A single phenylalanine stands among the isoleucines, leucines and charged side chains of a patch on DSBA oxidoreductase from Streptomyces. That patch is the site for an 88-residue helical minibinder, which meets it with its second and third helices.

The target: MTDSVILDVWCELQCPDCHRALDDVRALRARYGDRLDIRLRHFPLEKHKHAFAAAQAAEEAVEQGQGWPYAEALLARTAELGERGEPVLLDVARELGLDVEEFDTALIDGRHILIVDADQAEGKAIGVSGTPTYVIDGERLDGGKSQDGLRARIEEIADRLLAS

The starting binder: MSIEEVIRFIRESKEYARKLKKEYEKLGMSQYAKWFANLIKGLSEMEAYLEFALFNPYDKKKVEKYRERIKRIRKFLVELAKIAKARQ

Backbone model:
């Protein structure tokens, strides 16, 4: 039985705001370690035409054991993803030493589509309307316009839950 | 399954994917339409390699990977057809 606190980060991998949020995600990971389970939840925005494919790619990276490293590397290249499209997804996989042939297959054969679709549906059901959106202890925190104060609020909630 | 049979399954799957793509577009599921387009492109690349393999030395491991890949794709297309029917 784990006593870790769950932080869901509803994210879209072509979204520049999600890239800017990575500093806070890294700081939270450093502060809490395994006591805070930071989970990537997919919310591809329709306005970003490569977001759905990028979410599938991140799930294949999870399958290959490098989910967050892949997502973070891809978020550092959102402009490039928007311009070049899906070749960027394979470039990142190659740079991380993933099995690129299996990765390419996964983007074609649809194996991760239903997982991404289920995340998006759940996000909509709980009121996620933009990215990034954080959910911790049932509280939804919208980070799309500004990250100011959001990490401090997350820390406040996490500290309370871990003290109990 | 022979190389010729794999090619036949690929051609059938491309035709089926084109039909499903149109159905998903009508349902307003535009994200799936782009995936169908990428699938059809990938199937075409597999087909071209296998056509080459009919008359030339080829990578046996690559042909076996394609054989397994087409089986997974066909199963998933059946699932997508069920989803489209349920949404109609």
């Amino acid at each position: 039985m784990t006593d870790s606190v769950i932080l869901d980060v509803w994210c879209e991998l072509q979204c520049p705001d999600c890239h800017r949020a990575l500093d806070d995600v890294r700081a939270l990971r450093a502060r809490y370690g395994d006591r805070l389970d930071i989970r990537l939840r997919h919310f591809p925005l329709e306005k970003h035409k490569h977001a759905f494919a990028a979410a599938q790619a991140a799930e294949e990276a999870v399958e290959q054991g490098q989910g967050w490293p892949y997502a973070e590397a891809l978020l550092a290249r959102t402009a490039e993803l928007g311009e070049r499209g899906e070749p960027v997804l394979l470039d990142v996989a190659r740079e991380l030493g993933l099995d690129v042939e299996e990765f390419d297959t996964a983007l074609i054969d649809g194996r991760h589509i239903l997982i991404v679709d289920a995340d998006q549906a759940e996000g909509k059901a709980i009121g996620v309307s933009g990215t990034p959106t954080y959910v911790i202890d049932g509280e939804r925190l919208d980070g799309g316009k500004s990250q100011d104060g959001l990490r401090a609020r997350i820390e406040e909630i996490a500290d309370r839950l871990l003290a109990s | 399954m022979s190389i010729e049979e794999v090619i036949r399954f690929i051609r059938e799957s491309k035709e089926y994917a084109r039909k499903l793509k149109k159905e998903y577009e009508k349902l307003g599921m535009s994200q799936y339409a782009k995936w169908f387009a990428n699938l059809i492109k990938g199937l075409s690349e597999m087909e071209a390699y296998l056509e080459f393999a009919l008359f030339n030395p080829y990578d046996k491991k690559k042909v076996e990977k394609y054989r397994e890949r087409i089986k997974r794709i066909r199963k998933f297309l059946v699932e997508l057809a069920k989803i489209a029917k349920a949404r109609q």

All structures and binding effects here are computed rather than measured. Each variant is built on, and compared with, the best design so far, called the incumbent.

Is the W35R/N38Y variant a weaker or stronger partner for the target?

Prediction: Weaker, it appears. On binder helix 2, W35 lies against the target's I108, D109, G110 and I113 and hydrogen bonds to the I108 backbone, while N38 hydrogen bonds to target E86. The variant has no reliable pose. Arginine is probably a poor substitute for a broad indole ring, but either mutation could be responsible.

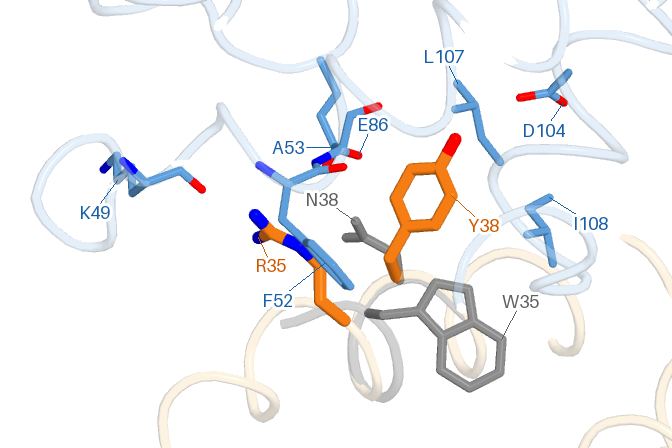
W35R/N38Y laid onto the incumbent's pose, with old side chains gray, new ones orange, and target residues, including F52, E86 and I108, blue. Here and below, any dashes link polar atoms that lie close in one sampled model; some don't hold up in repeat predictions, and the text doesn't count them.

Would R69Y disrupt binding to the target?

Prediction: Yes, binding is disrupted. R69, on binder helix 3, rests against target T105 and hydrogen bonds to it. With tyrosine there, the binder cannot be placed with confidence. A flexible, positive side chain plausibly suits this acidic stretch better than a neutral ring.

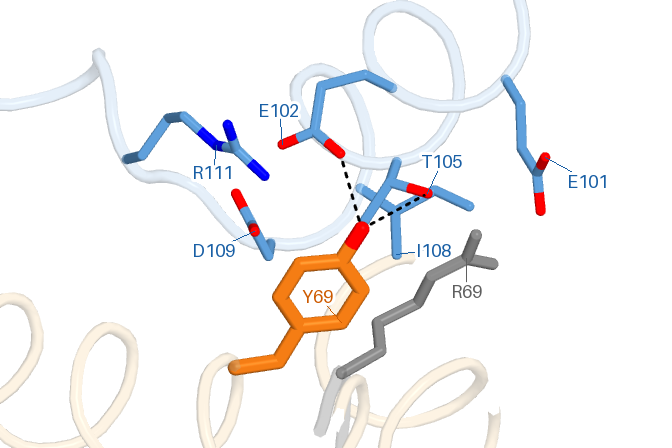
R69Y beside target E101, E102, T105 and D109.

Does K65Q/R69E bind the target more tightly or more loosely than the incumbent?

Prediction: More loosely. These helix 3 mutations remove the lysine that forms a salt bridge with target E101 and reverse the charge beside target T105. No dependable pose emerges, though repulsion from the target's nearby acids is a reasonable guess.

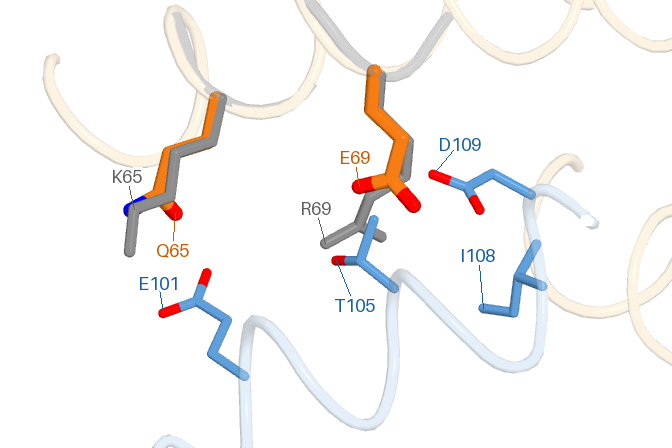
K65Q/R69E laid onto the incumbent's pose, near target E101, T105 and D109.

Would the binder bind better or worse after F9L/K60E?

Prediction: Neither, it should be similar. Binder positions 9, on helix 1, and 60, on helix 3, make no lasting contact with the target before or after, which may be why even a charge reversal is tolerated. The starting design remains the incumbent.

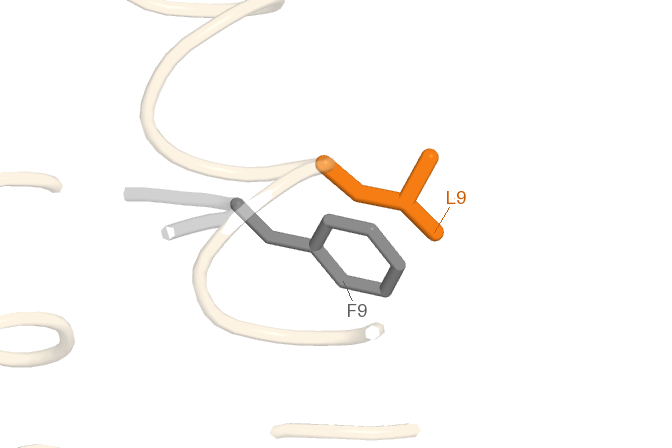
F9L, with no target residue close enough to draw.

Briefly: S30A/L39E and binding?

Prediction: The pair impairs it. On binder helix 2, S30 hydrogen bonds to target E46 and L39 leans on target I108. Alanine lacks the hydroxyl, and glutamate brings a charge to a hydrophobic contact. Either could be costly, and the variant's pose is too uncertain to say more.

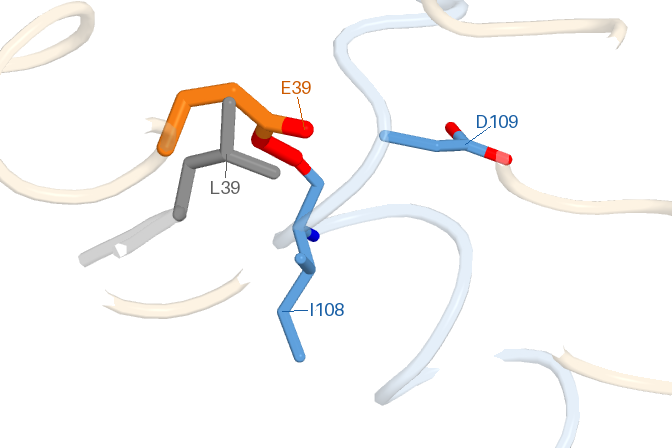
L39E next to target I108 and D109.

Does K65Y/R72Q make the binder a weaker or stronger partner?

Prediction: Weaker, it appears. Binder K65 and R72 form salt bridges with target E101 and D109 respectively, although R72 also sits near the like charge of target R111. The variant has no convincing placement. Stripping positive charge from helix 3 seems to cost more than any relief from that repulsion.

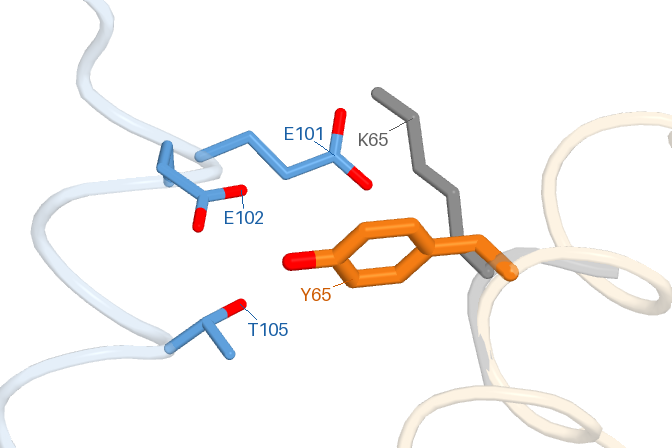
K65Y laid onto the incumbent's pose, beside target E101, E102 and T105.

Would Y16L/Y32H disrupt binding to the target?

Prediction: No, it enhances binding. On binder helix 2, Y32 touches target I113, whereas histidine settles against target F52 and hydrogen bonds to D117. Its compact, polar ring looks well matched to a spot between an aromatic and an acid. Elsewhere, binder L39 and R69 lose their packing against target I108 and T105. Binder position 16, on helix 1, has no steady target contact either way, so Y32H is the likelier cause, though it is not tested alone. Both mutations enter the new incumbent.

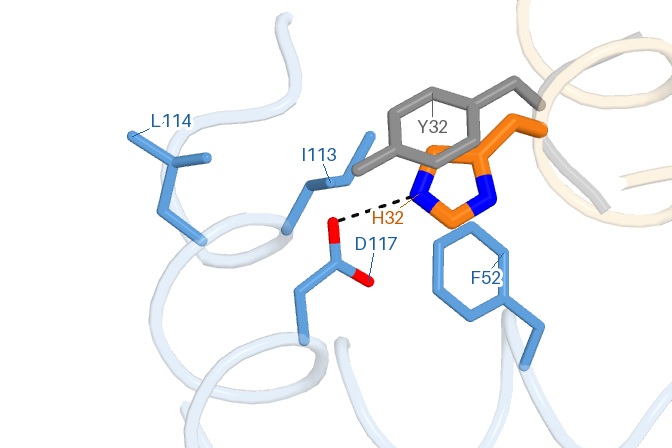
Y32H among target F52, I113, L114 and D117.

Does H32R/L80V hold the target more tightly or more loosely than the incumbent?

Prediction: Neither; it binds about as well. The binder's new arginine keeps the contact with target F52, forms a salt bridge with D117 and hydrogen bonds to Q120. On helix 3, V80 sits against target L114, which L80 only grazes, but binder F76 loses that contact. Binder Q31 also gains contacts with target E46, K49 and F52. The added interactions bring no clear benefit, and neither mutation is kept.

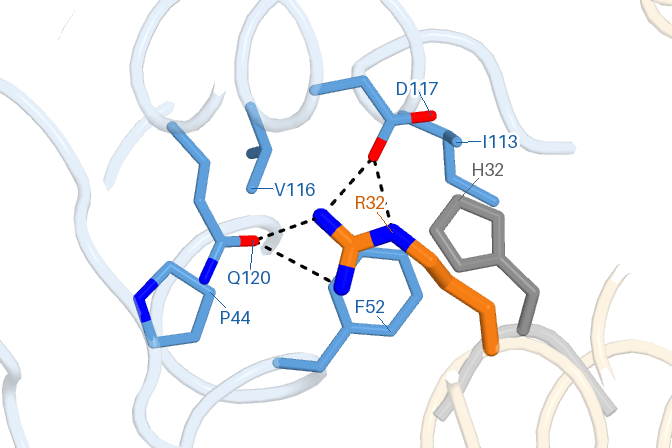
H32R with target F52, D117 and Q120 among its neighbours.

Would the binder fare better or worse with L80H?

Prediction: Neither, binding should be similar. Where the binder's leucine just brushes target L114, histidine lies against both I113 and L114, and binder Q31 again picks up target E46, K49 and F52. The contacts do not explain the lack of gain. The incumbent keeps L80.

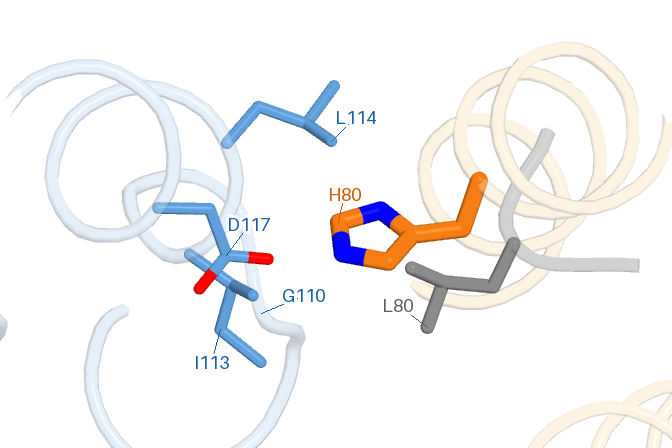
L80H near target G110, I113, L114 and D117.

In short: K34Y/I83Y and binding?

Prediction: The pair impairs it. On binder helix 2, K34 hydrogen bonds to the backbone of target K49, while tyrosine only rests against that residue. On helix 3, position 83 trades a glancing contact with target L114 for one with D117. Binder F76 shifts from target I113 and L114 to D109, and binder R72 gains a salt bridge with target E102. The lost hydrogen bond and hydrophobic packing may outweigh those gains.

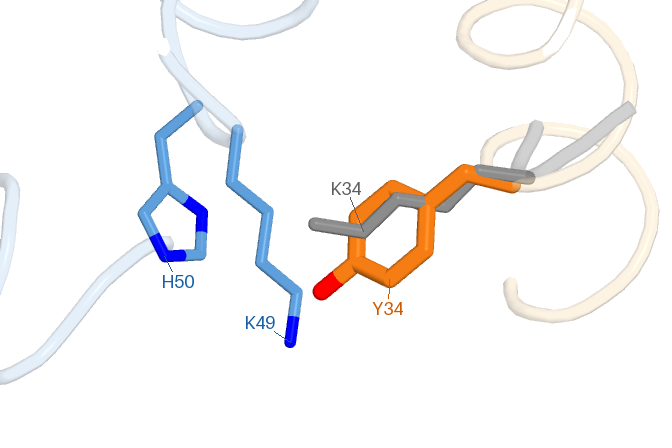
K34Y beside target K49 and H50.

Is the H32W/W35I variant a weaker or stronger partner for the target?

Prediction: Far weaker, it appears. The binder gives up the histidine that spans target F52 and D117, along with the tryptophan that covers target G110 and I113. No trustworthy pose results. Isoleucine's side chain cannot replace the hydrogen bond to the target's I108 backbone, and tryptophan may fit poorly at 32, but their effects cannot be separated.

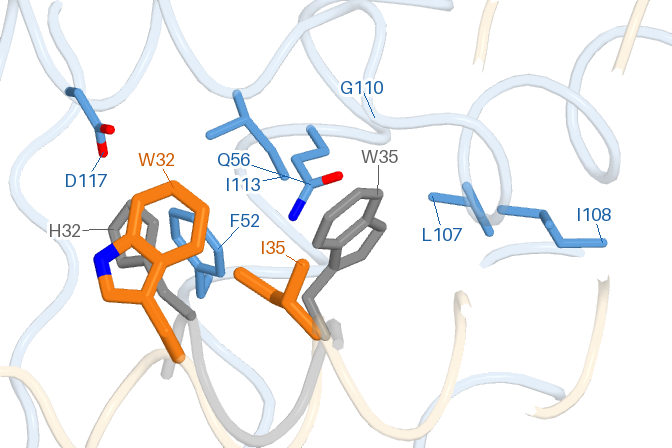
H32W/W35I laid onto the incumbent's pose, near target F52, I108, G110, I113 and D117.

Would I73R disrupt binding?

Prediction: Yes, binding suffers. I73, on binder helix 3, sits against target D109. Arginine might seem a natural partner for that acid, yet it only skims target I108. The binder also loses the K65 salt bridge to target E101 and the F76 contact with target L114, while its R87 gains a salt bridge to target D117. Compact packing seems more useful at 73 than charge.

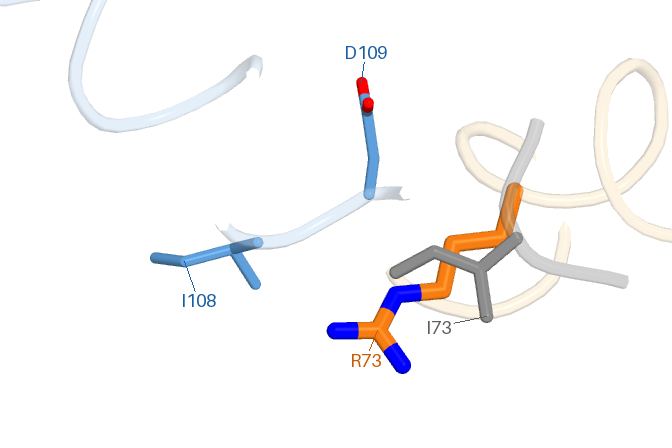
I73R next to target I108 and D109.

Does R87K bind more tightly or more loosely than the incumbent?

Prediction: Far more tightly. This swap near the end of binder helix 3 preserves the charge, and neither side chain holds a steady contact with the target. Binder R69 regains its packing against target T105, but the contacts do not account for so large an effect. R87K joins Y16L/Y32H in the incumbent.

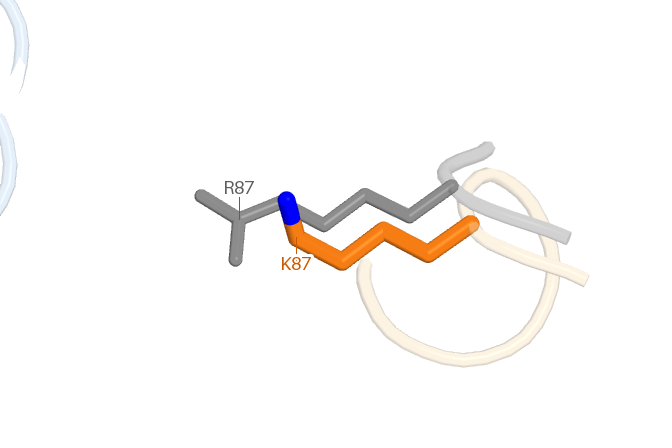
R87K, with no target residue near enough to show.

Would the binder bind better or worse after S30Y/F76L?

Prediction: Better. Binder position 30 still hydrogen bonds to target E46, now through its backbone. On helix 3, leucine keeps phenylalanine's contacts with target G110 and L114 but lets go of I113. Binder Q31 gains packing against target K49 and hydrogen bonds to the backbone of H48 and F52. That closer fit may outweigh the loss of the binder's polar links from K34 to target K49, K65 to target E101 and R69 to target T105. Neither mutation can be credited alone, and both are carried forward.

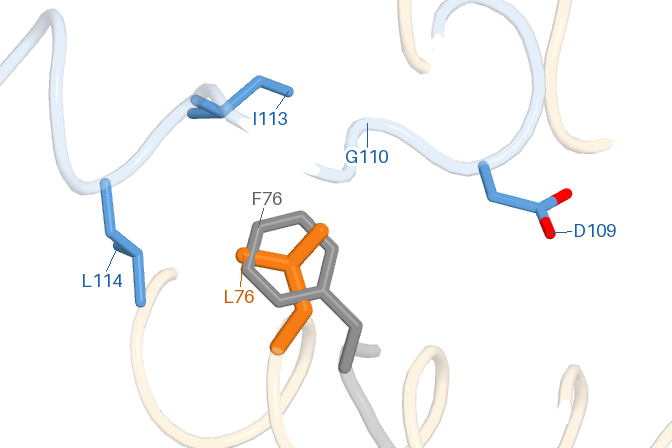
F76L beside target D109, G110, I113 and L114.

Briefly: F9H/W35H and binding?

Prediction: The pair impairs it. In the incumbent, W35 hydrogen bonds to the backbone of target L107 and I108 and covers D109, G110 and I113. Histidine retains only the I113 contact. Binder K34 also loses its salt bridge with target E86, and binder R69 its packing against target D109. Since position 9 still has no stable contact, the smaller ring at 35 is the main suspect.

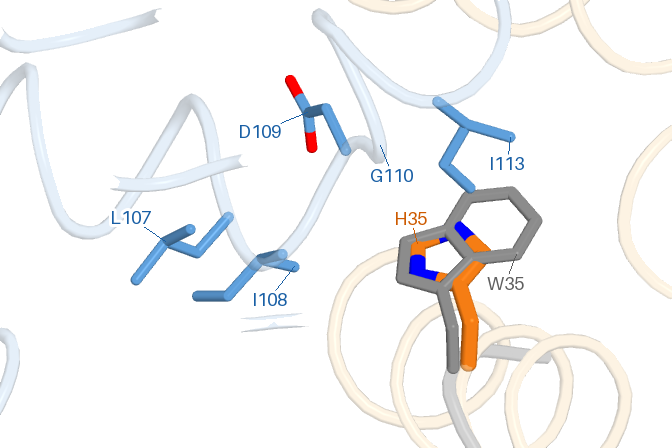
W35H against target L107, I108, D109, G110 and I113.

Is H32V/R69F a weaker or stronger partner for the target?

Prediction: Much weaker, it appears. Binder V32 still touches target F52 but cannot hydrogen bond to D117. Binder F69 lies against target I108 and D109, giving up arginine's T105 contact and D109 salt bridge. The binder's W35 and K34 lose contacts too, though its K87 gains a salt bridge to target D117. Both mutations replace an acid's polar partner with a hydrophobic group, a likely source of the drop.

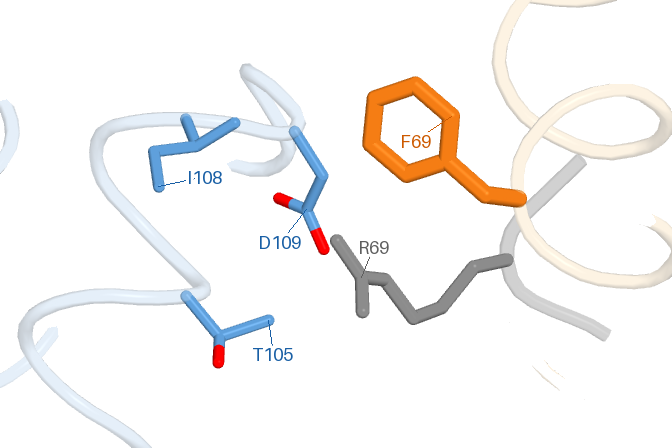
R69F near target T105, I108 and D109.

Would Y30N/Q31M disrupt binding to the target?

Prediction: No, binding looks undisturbed. Binder N30 keeps the backbone hydrogen bond to target E46, which needs no particular side chain. Binder Q31 hydrogen bonds to the backbone of target L45, H48, A51 and F52, whereas methionine nestles against P44, E46 and F52. That packing may compensate, even with the salt bridge from binder K34 to target E86 gone. The incumbent stays.

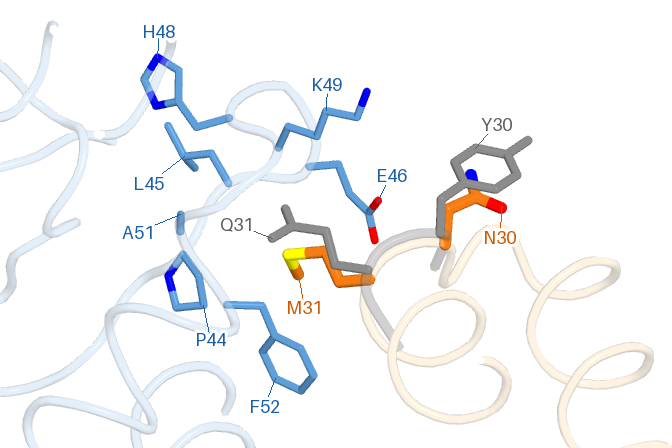
Y30N/Q31M among target P44, L45, E46, H48, K49, A51 and F52.

The best design overall carries Y16L/S30Y/Y32H/F76L/R87K. It is predicted to bind far better than the start, with a confidently modelled interface.

Its sequence: MSIEEVIRFIRESKELARKLKKEYEKLGMYQHAKWFANLIKGLSEMEAYLEFALFNPYDKKKVEKYRERIKRIRKLLVELAKIAKAKQ

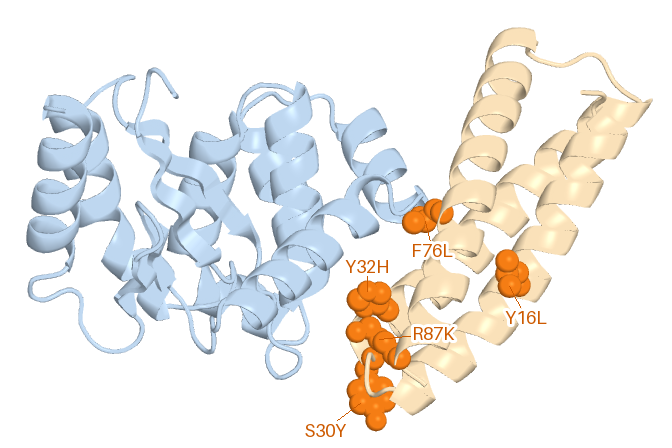
The final complex, with the target pale blue, the binder pale orange, and side chains that differ from the start as orange spheres.

So what does this target want? On binder helix 2, the predictions favor tryptophan at 35, broad enough to cover target G110 and I113 while hydrogen bonding to the nearby backbone. Every variant replacing it fares worse, though each carries a second mutation. Position 32 suits histidine or arginine, which touch target F52 while offering D117 a polar partner. Position 31 can meet the target's loop around E46 with either glutamine's hydrogen bonds or methionine's packing, and position 30 can hold E46 through its backbone.

On helix 3, the predictions favor positive charge facing the target's acids, most clearly arginine at 69 and probably also K65 and R72. Beside these belong hydrophobic side chains: isoleucine at 73 against target D109, and a residue such as leucine at 76 over target G110 and L114. Lysine is strongly preferred to arginine at 87, for reasons the contacts leave open. The changes to avoid are shrinking the ring at 35, putting an aromatic or an acid at 69, leaving target D109 and D117 without their polar partners at 69 and 32, and bringing charge into the packing at 73 or, less certainly, 39.